# Minibinder edits against an Arcicella aurantiaca LytTr protein

The target is a LytTr DNA-binding domain-containing protein from Arcicella aurantiaca.

Target sequence: MIQGDINYSLIYLKGGRKTLVPRTLKLFESLLENYNFLRTHRGFIINCDHLLRIDRLHEEAFLTNNLQASISRRRRAEVSKRLQLIA

Starting binder: MKKLTIENLKEFFKKQKENEKKGLKFIQLVAGAYGGNENFPKDEEIEKLKDFLEENGGFEVEDISNEEFKKFIEEAADELFKILVEEWEMI

Predicted complex (target, then binder):
């Protein structure tokens, strides 16, 4: 999971580690184009290999390591479709 | 001693996957030395990164000015962040 701020991205790594990088999610969305990552919200990119479920309202994605990412209304259909393909 | 090149930095960072603590410290120091949209105390962070590279990677950093070193890190940073995403275990 990568969590975006205006000018920074917080990158979540295995073992509960995280690092802050002075780049926006736009850079990482481009770099991850050919990887199993999905932008769910203006503030979140998720690793679909670590996606466990979405909530009933399709507003939140739950990942491994107790991570959680918001899902924007515009992206709900794409996220739900991608989750069905990850099985 | 290693020459300070983008390729040598990439090789160093890739080797730190098995020593994750050093690798995370390295990328945080690169971010601190990189002139992003936030005001960091860049001279202090540049010196920390130089010291780290000398102590942990054997890089020759004494003959480069902080201004030249900063420009070098700005050129290398996108490649290093790409390695972080592609080769480190992101969750």
């Amino acid at each position: 999971m990568i969590q975006g701020d205006i000018n920074y991205s917080l990158i979540y790594l295995k073992g509960g580690r995280k690092t802050l990088v002075p780049r926006t999610l736009k850079l990482f969305e481009s770099l991850l184009e050919n990887y199993n990552f999905l932008r769910t919200h203006r503030g979140f990119i998720i690793n679909c290999d670590h996606l466990l479920r979405i909530d009933r309202l399709h507003e939140e994605a739950f990942l491994t390591n107790n991570l959680q990412a918001s899902i924007s209304r515009r992206r709900r259909a794409e996220v739900s479709k991608r989750l069905q393909l990850i099985a | 001693m290693k020459k300070l090149t983008i390729e040598n930095l990439k090789e160093f960072f890739k080797k730190q996957k098995e020593n994750e603590k050093k690798g995370l410290k390295f990328i945080q120091l690169v971010a601190g030395a990189y002139g992003g949209n936030e005001n960091f105390p860049k001279d202090e962070e540049i010196e920390k990164l130089k010291d780290f590279l000398e102590e942990n990677g054997g890089f020759e950093v004494e003959d480069i000015s902080n201004e030249e070193f900063k420009k070098f890190i700005e050129e290398a940073a996108d490649e290093l962040f790409k390695i972080l995403v592609e080769e480190w275990e992101m969750i």

Nothing was measured at the bench: all structures and effects on binding are model predictions.

## Helix 2 and the C-terminal tail

The first mutant combined Q28N and F40R. Binder Gln28, in helix 2, grazed target Thr19, while loop residue Phe40 had no steady partner. The pair was annotated as affinity-neutral in the prediction, so the starting design remained the current lead. Neither new residue engaged the target, suggesting that little was at stake.

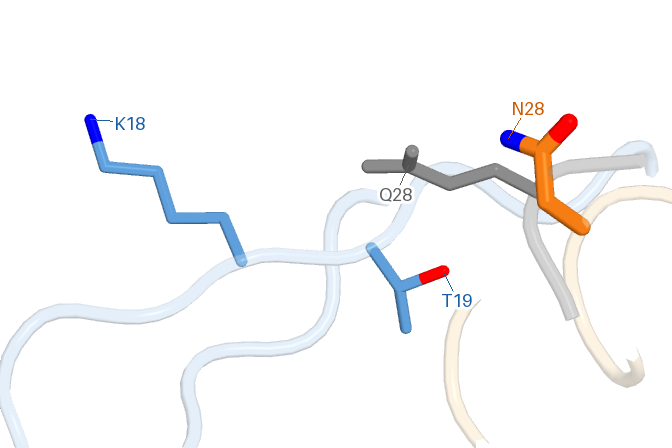
Q28N near target Lys18 and Thr19, with the old side chain gray, the new one orange and target residues blue. Only one of the repeated predictions is pictured each time, with dashes for its possible hydrogen bonds; the text follows the consensus of the predictions, so the two can differ.

L84I and I91K came next. Binder Leu84, in helix 4, rested on target Leu13. The terminal Ile91 made backbone hydrogen bonds with target Met1 and Tyr12 and nestled among Tyr12, Leu13, Lys14, His50, Asn65 and Leu67. Swapped into the current lead, the edits severely impaired predicted binding. The complex could not be modelled reliably, perhaps because lysine brought charge into a partly nonpolar site.

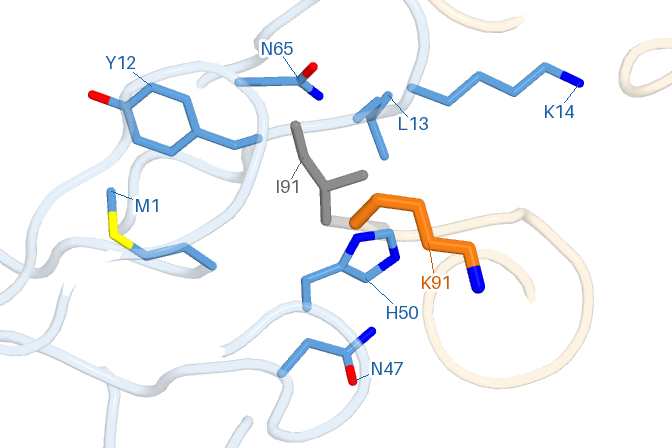
I91K with target Met1, Tyr12, Leu13, Lys14, Asn47, His50 and Asn65.

I91L changed the same terminal residue, alongside E86L, which removed a hydrogen bond to target Tyr35. The binding outlook was likely neutral, and the current lead stayed. Leu91 kept only target His50, but Leu86 met target Leu32 and Tyr35, and helix 4 gained other nonpolar contacts. Gains and losses may have cancelled.

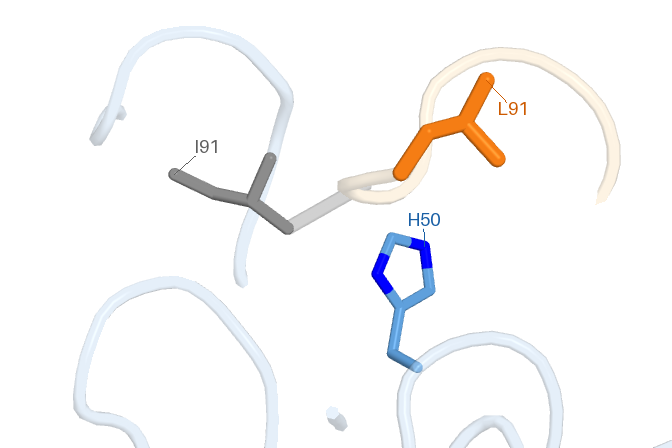
I91L beside target His50, with the old binder laid onto the new pose.

E89R and M90F altered the rest of the tail. Binder Glu89 formed a salt bridge with target Lys14, and Met90 lay against target Ile2, Ile11, Leu13 and Phe37. The computed annotation was affinity-reducing. No dependable pose emerged; arginine may have repelled Lys14, or the rigid ring may have fitted poorly.

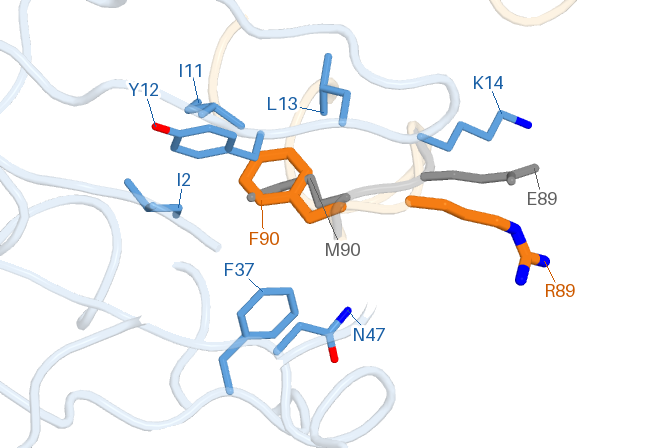
M90F and E89R with target Ile2, Ile11, Tyr12, Leu13, Lys14, Phe37 and Asn47.

L24Y and G32A both fell in helix 2, where Leu24 touched target Leu13 and Gly32 had no lasting contact. Together they greatly boosted predicted binding and became the current lead. The pose shifted: Tyr24 leaned on target Arg17, binder Ile27 reached target Leu13, and binder Tyr34 reached target Val21 and Phe28. Ala32 found no partner but may have steadied the helix, as alanine often does in place of glycine.

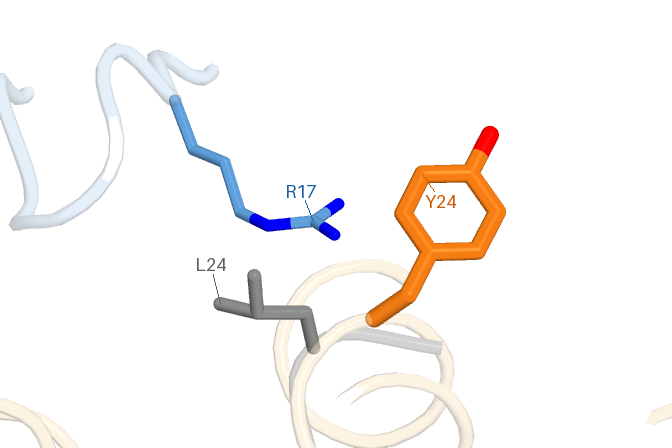
L24Y beside target Arg17, with the old binder laid onto the new pose.

A31F and W88Y followed. Binder Ala31 only brushed target Thr19 and Val21, and Trp88 had no steady contact. The outlook was likely positive, and both edits were carried forward. In another shifted pose, Phe31 met target Val21, Arg23, Leu27, Phe28 and Leu31, while Tyr88 skimmed target Leu13 and Lys14. The phenyl ring plausibly covered nonpolar surface beyond alanine's reach, though its effect was not isolated.

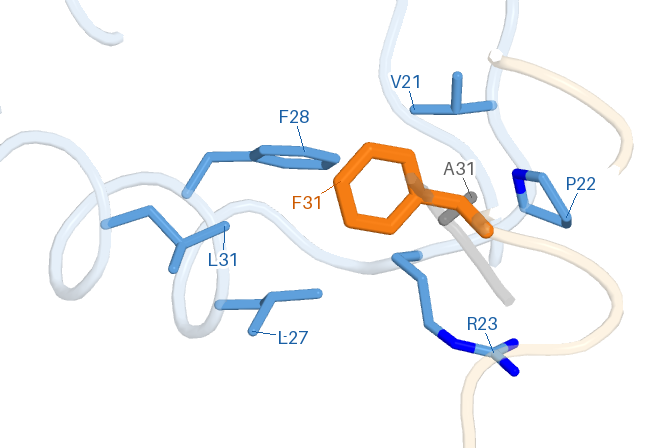
A31F with target Val21, Pro22, Arg23, Leu27, Phe28 and Leu31, the old binder laid onto the new pose.

F31W enlarged that ring, and I91R changed the terminal residue beside target Tyr12 and His50. The prediction marked the pair as strongly affinity-reducing. Trp31 retained only target Val21 and Phe28, and Arg91 lost target Asn65 and Leu67. Excess bulk or misplaced charge could have been responsible.

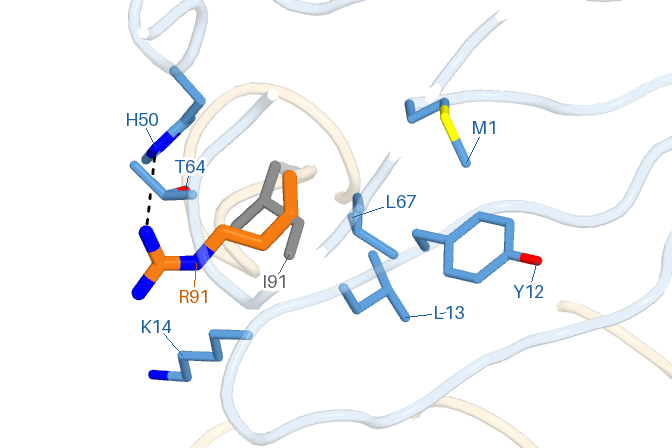
I91R with target Met1, Tyr12, Leu13, Lys14, His50, Thr64 and Leu67.

Y24W was paired with I91M. Binder Tyr24 now spanned target Leu13, Arg17 and Thr19, and Ile91 held its original site. Placed in the current lead, the edits sharply impaired modelled binding. Trp24 lost target Thr19, and Met91 traded target Leu67 for Thr64. These modest differences did not explain so large a drop.

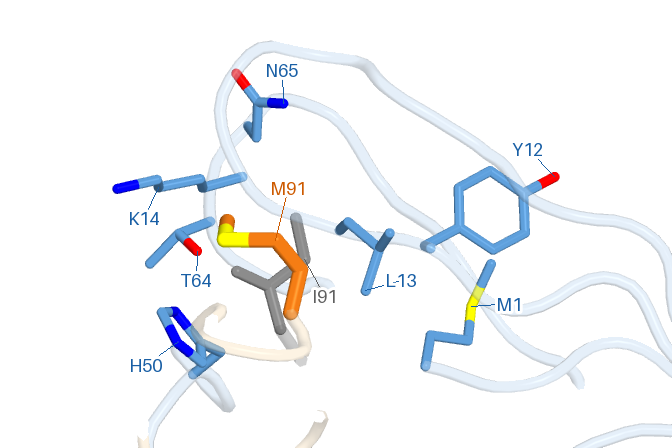
I91M with target Met1, Tyr12, Leu13, Lys14, His50, Thr64 and Asn65.

Y24L restored the original leucine in place of that tyrosine, while M90I changed the residue facing target Ile2, Ile11, Leu13 and Phe37. The outlook was likely positive, and this mutant became the current lead. Leu24 touched target Thr19 and hydrogen-bonded to it through its backbone. Ile90 kept target Ile11, Leu13 and Phe37, perhaps suiting them with its compact, greasy shape. Tyrosine at 24 was evidently not needed to keep the earlier gain.

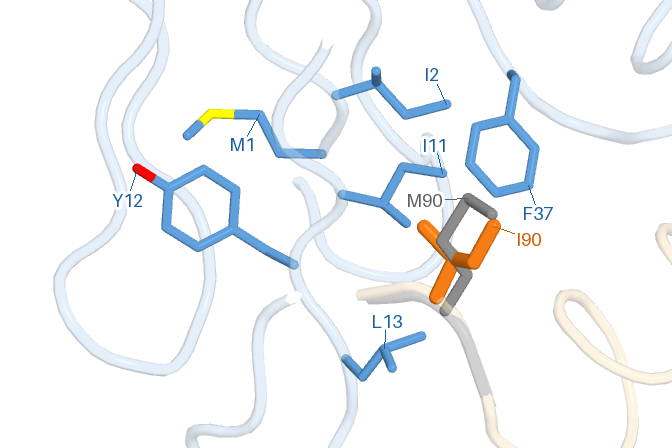
M90I with target Met1, Ile2, Ile11, Tyr12, Leu13 and Phe37.

## Helix 4 and the surrounding contacts

E38D and F81I were tried together. Binder Glu38, in a loop, hydrogen-bonded to target Thr24, and Phe81 lay against target Phe28, Leu31 and Leu32. The computed annotation was affinity-enhancing, and both joined the current lead. Asp38 formed a salt bridge with target Lys26, while Ile81 met target Leu31, Leu32 and Tyr35. Either the charge pair or a better fit against the target helix may have helped.

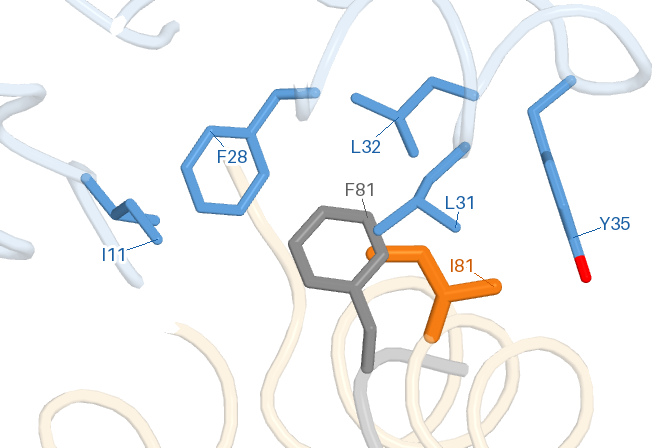
F81I with target Ile11, Phe28, Leu31, Leu32 and Tyr35.

E89Q neutralized the partner of target Lys14, and I90T put a hydroxyl where isoleucine touched target Met1, Ile2, Ile11 and Phe37. Swapped in, they heavily impaired predicted binding. Gln89 kept its backbone hydrogen bond but lost the salt bridge, and Thr90 touched only target Leu13 and Phe37 while still bonding to Asn47. Both lost charge and reduced nonpolar burial were plausible costs.

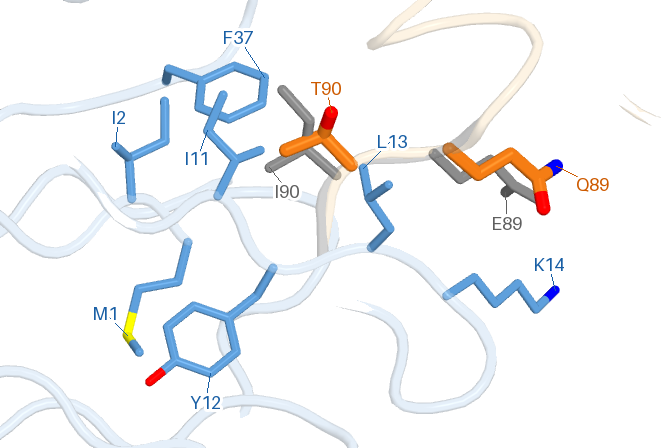
I90T and E89Q with target Met1, Ile2, Ile11, Tyr12, Leu13, Lys14 and Phe37.

Y34S and Y88F replaced two binder tyrosines. Tyr34 covered target Leu27 and Leu31; Tyr88 touched target Leu13 and bonded through its backbone to Arg17. The predicted outlook was strongly negative. Ser34 made only a backbone hydrogen bond to target Arg23, and Phe88 kept Arg17 but left Leu13. Uncovering the three leucines probably mattered.

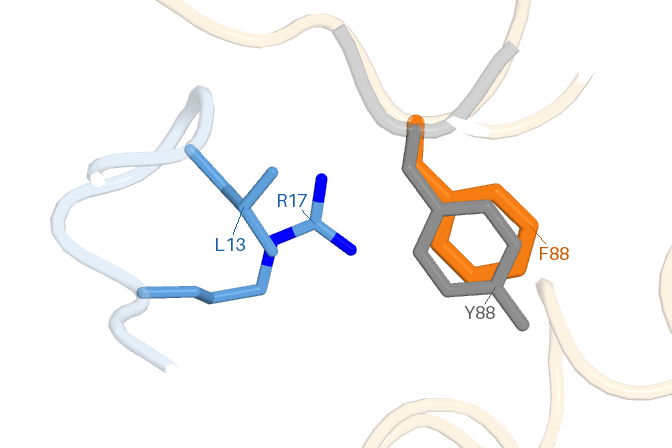
Y88F with target Leu13 and Arg17.

I81W and V85M enlarged two helix 4 residues. Ile81 faced target Leu31, Leu32 and Tyr35, and Val85 faced target Tyr35 and Phe37. The model's annotation was strongly affinity-reducing. Trp81 exchanged Tyr35 for Phe28, Met85 exchanged Phe37 for Leu32, and helix 2 lost contacts with target Arg17 and Thr19. The added bulk may have unseated the binder.

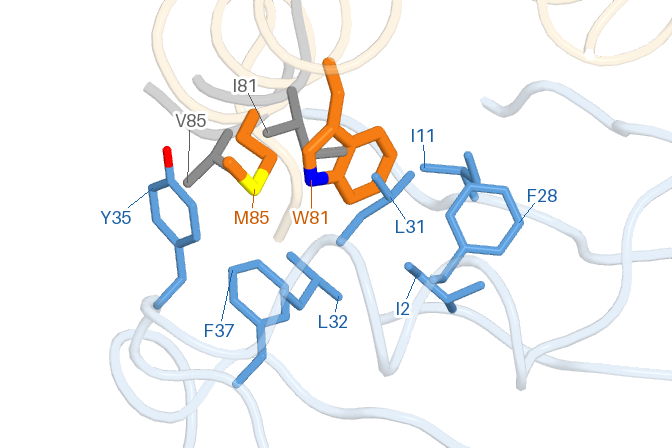
I81W and V85M with target Ile2, Ile11, Phe28, Leu31, Leu32, Tyr35 and Phe37.

L24F came with L84P. Binder Leu24 contacted target Arg17 and Thr19, whereas Leu84 only grazed target Ile11 and Leu13. In the current lead, these edits drastically impaired predicted binding. The model could not place the binder with confidence. Proline disrupting helix 4 was the likelier cause, since tyrosine at 24 had been accommodated.

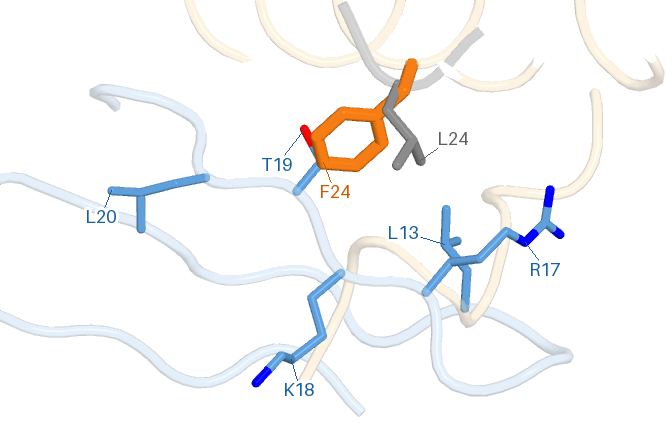
L24F with target Leu13, Arg17, Lys18, Thr19 and Leu20, the mutant laid onto the earlier design's pose.

Y88F, at the residue touching target Leu13, was next paired with D78E; binder Asp78 lightly contacted target Leu31 and Tyr35. The outlook was likely negative. Glu78 remained peripheral, and Phe88 again lost Leu13. The repetition hinted that the hydroxyl helped position the ring.

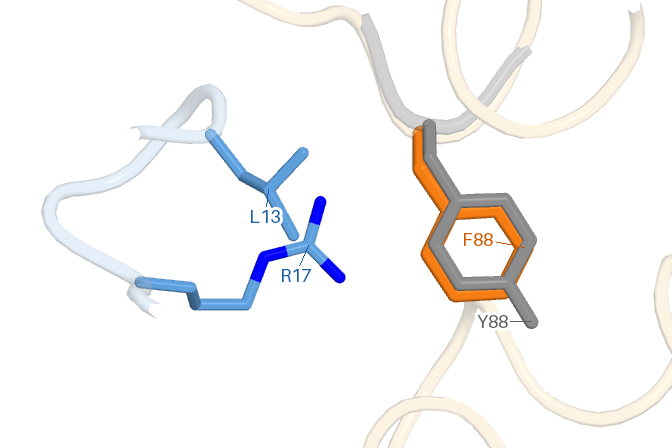
Y88F shown beside target Leu13 and Arg17.

## The target helix and Arg23

F31L and N39A followed. Binder Phe31 now sat against target Phe28 and Leu31, while Asn39 brushed target Arg23 and Leu27. The predicted annotation was affinity-reducing. Leu31 of the binder touched target Val21 and Phe28 but missed target Leu31, and Ala39 only skimmed Arg23. With tryptophan also missing that leucine, phenylalanine seemed the best match.

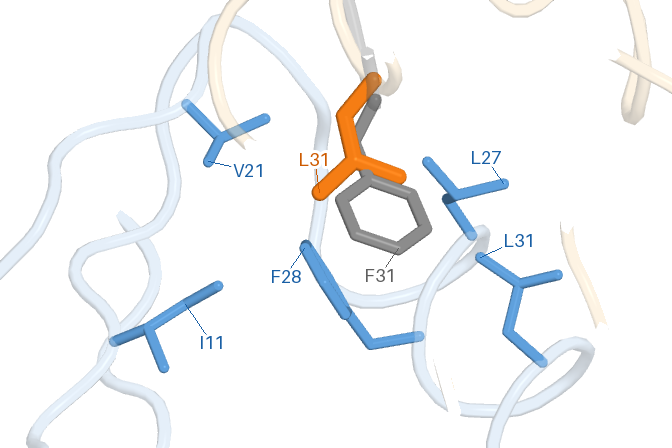
F31L with target Ile11, Val21, Leu27, Phe28 and Leu31.

E45G removed the helix 3 side chain that formed a salt bridge with target Arg23, and I91L revisited the terminal site around target Tyr12. The swap impaired modelled binding. Gly45 had no partner, and Leu91 lost target Met1 and His50. Because I91L had appeared in a neutral mutant, the missing salt bridge was a reasonable suspect, although the background differed.

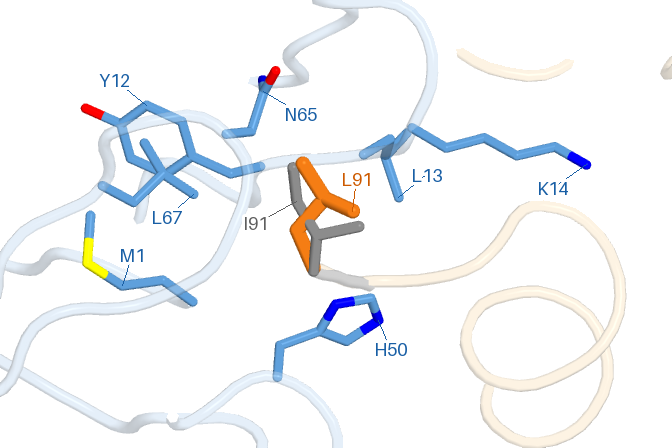
I91L with target Met1, Tyr12, Leu13, Lys14, His50, Asn65 and Leu67.

Y34V and E45Q changed the residue covering target Leu27 and Leu31 and the acid paired with target Arg23. The computed outlook was strongly negative. Neither replacement held a steady contact, consistent with valine being too short and glutamine lacking the necessary charge.

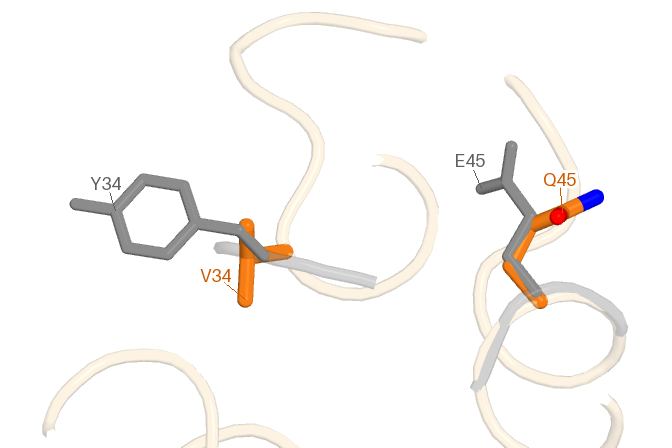
Y34V and E45Q, with the old binder laid onto the new pose and no target residue close enough to draw.

## What the target favors

The best design was the lead established by E38D and F81I, also carrying A31F, G32A, W88Y and M90I. It had a confidently modelled interface and far better predicted binding than the start.

Best design: MKKLTIENLKEFFKKQKENEKKGLKFIQLVFAAYGGNDNFPKDEEIEKLKDFLEENGGFEVEDISNEEFKKFIEEAADELIKILVEEYEII

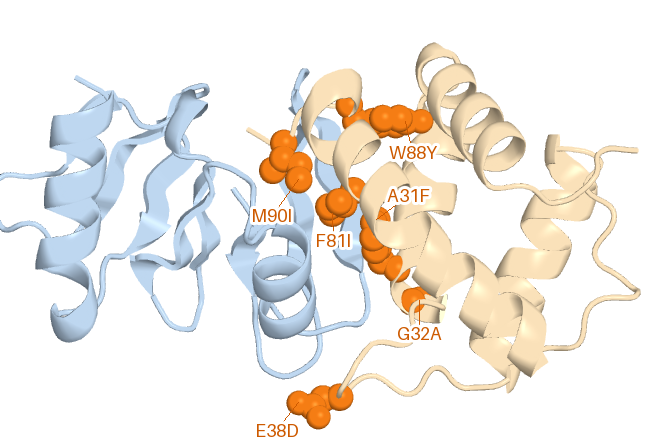
The whole complex, with the target pale blue, the binder pale orange and side chains differing from the start as orange spheres.

The predictions favor closely sized nonpolar side chains, though edits always came in pairs and individual credit remains an inference. Binder Phe31, Tyr34, Ile81 and Val85 cover the target surface from Leu27 to Phe37. Leu24 and Tyr88 meet the target strands around Leu13, Arg17 and Thr19. In the tail, isoleucines suit positions 90 and 91, while backbone hydrogen bonds fasten the chain to target Met1, Tyr12, Lys14 and Asn47.

Around these contacts, the predictions favor acids at binder positions 38, 45 and 89, opposite target Lys26, Arg23 and Lys14. They disfavor removing the charge at 45 or 89, tryptophan at 24, 31 or 81, small residues at 34, phenylalanine at 88, threonine or phenylalanine at 90, positive charge at 91, and proline within helix 4.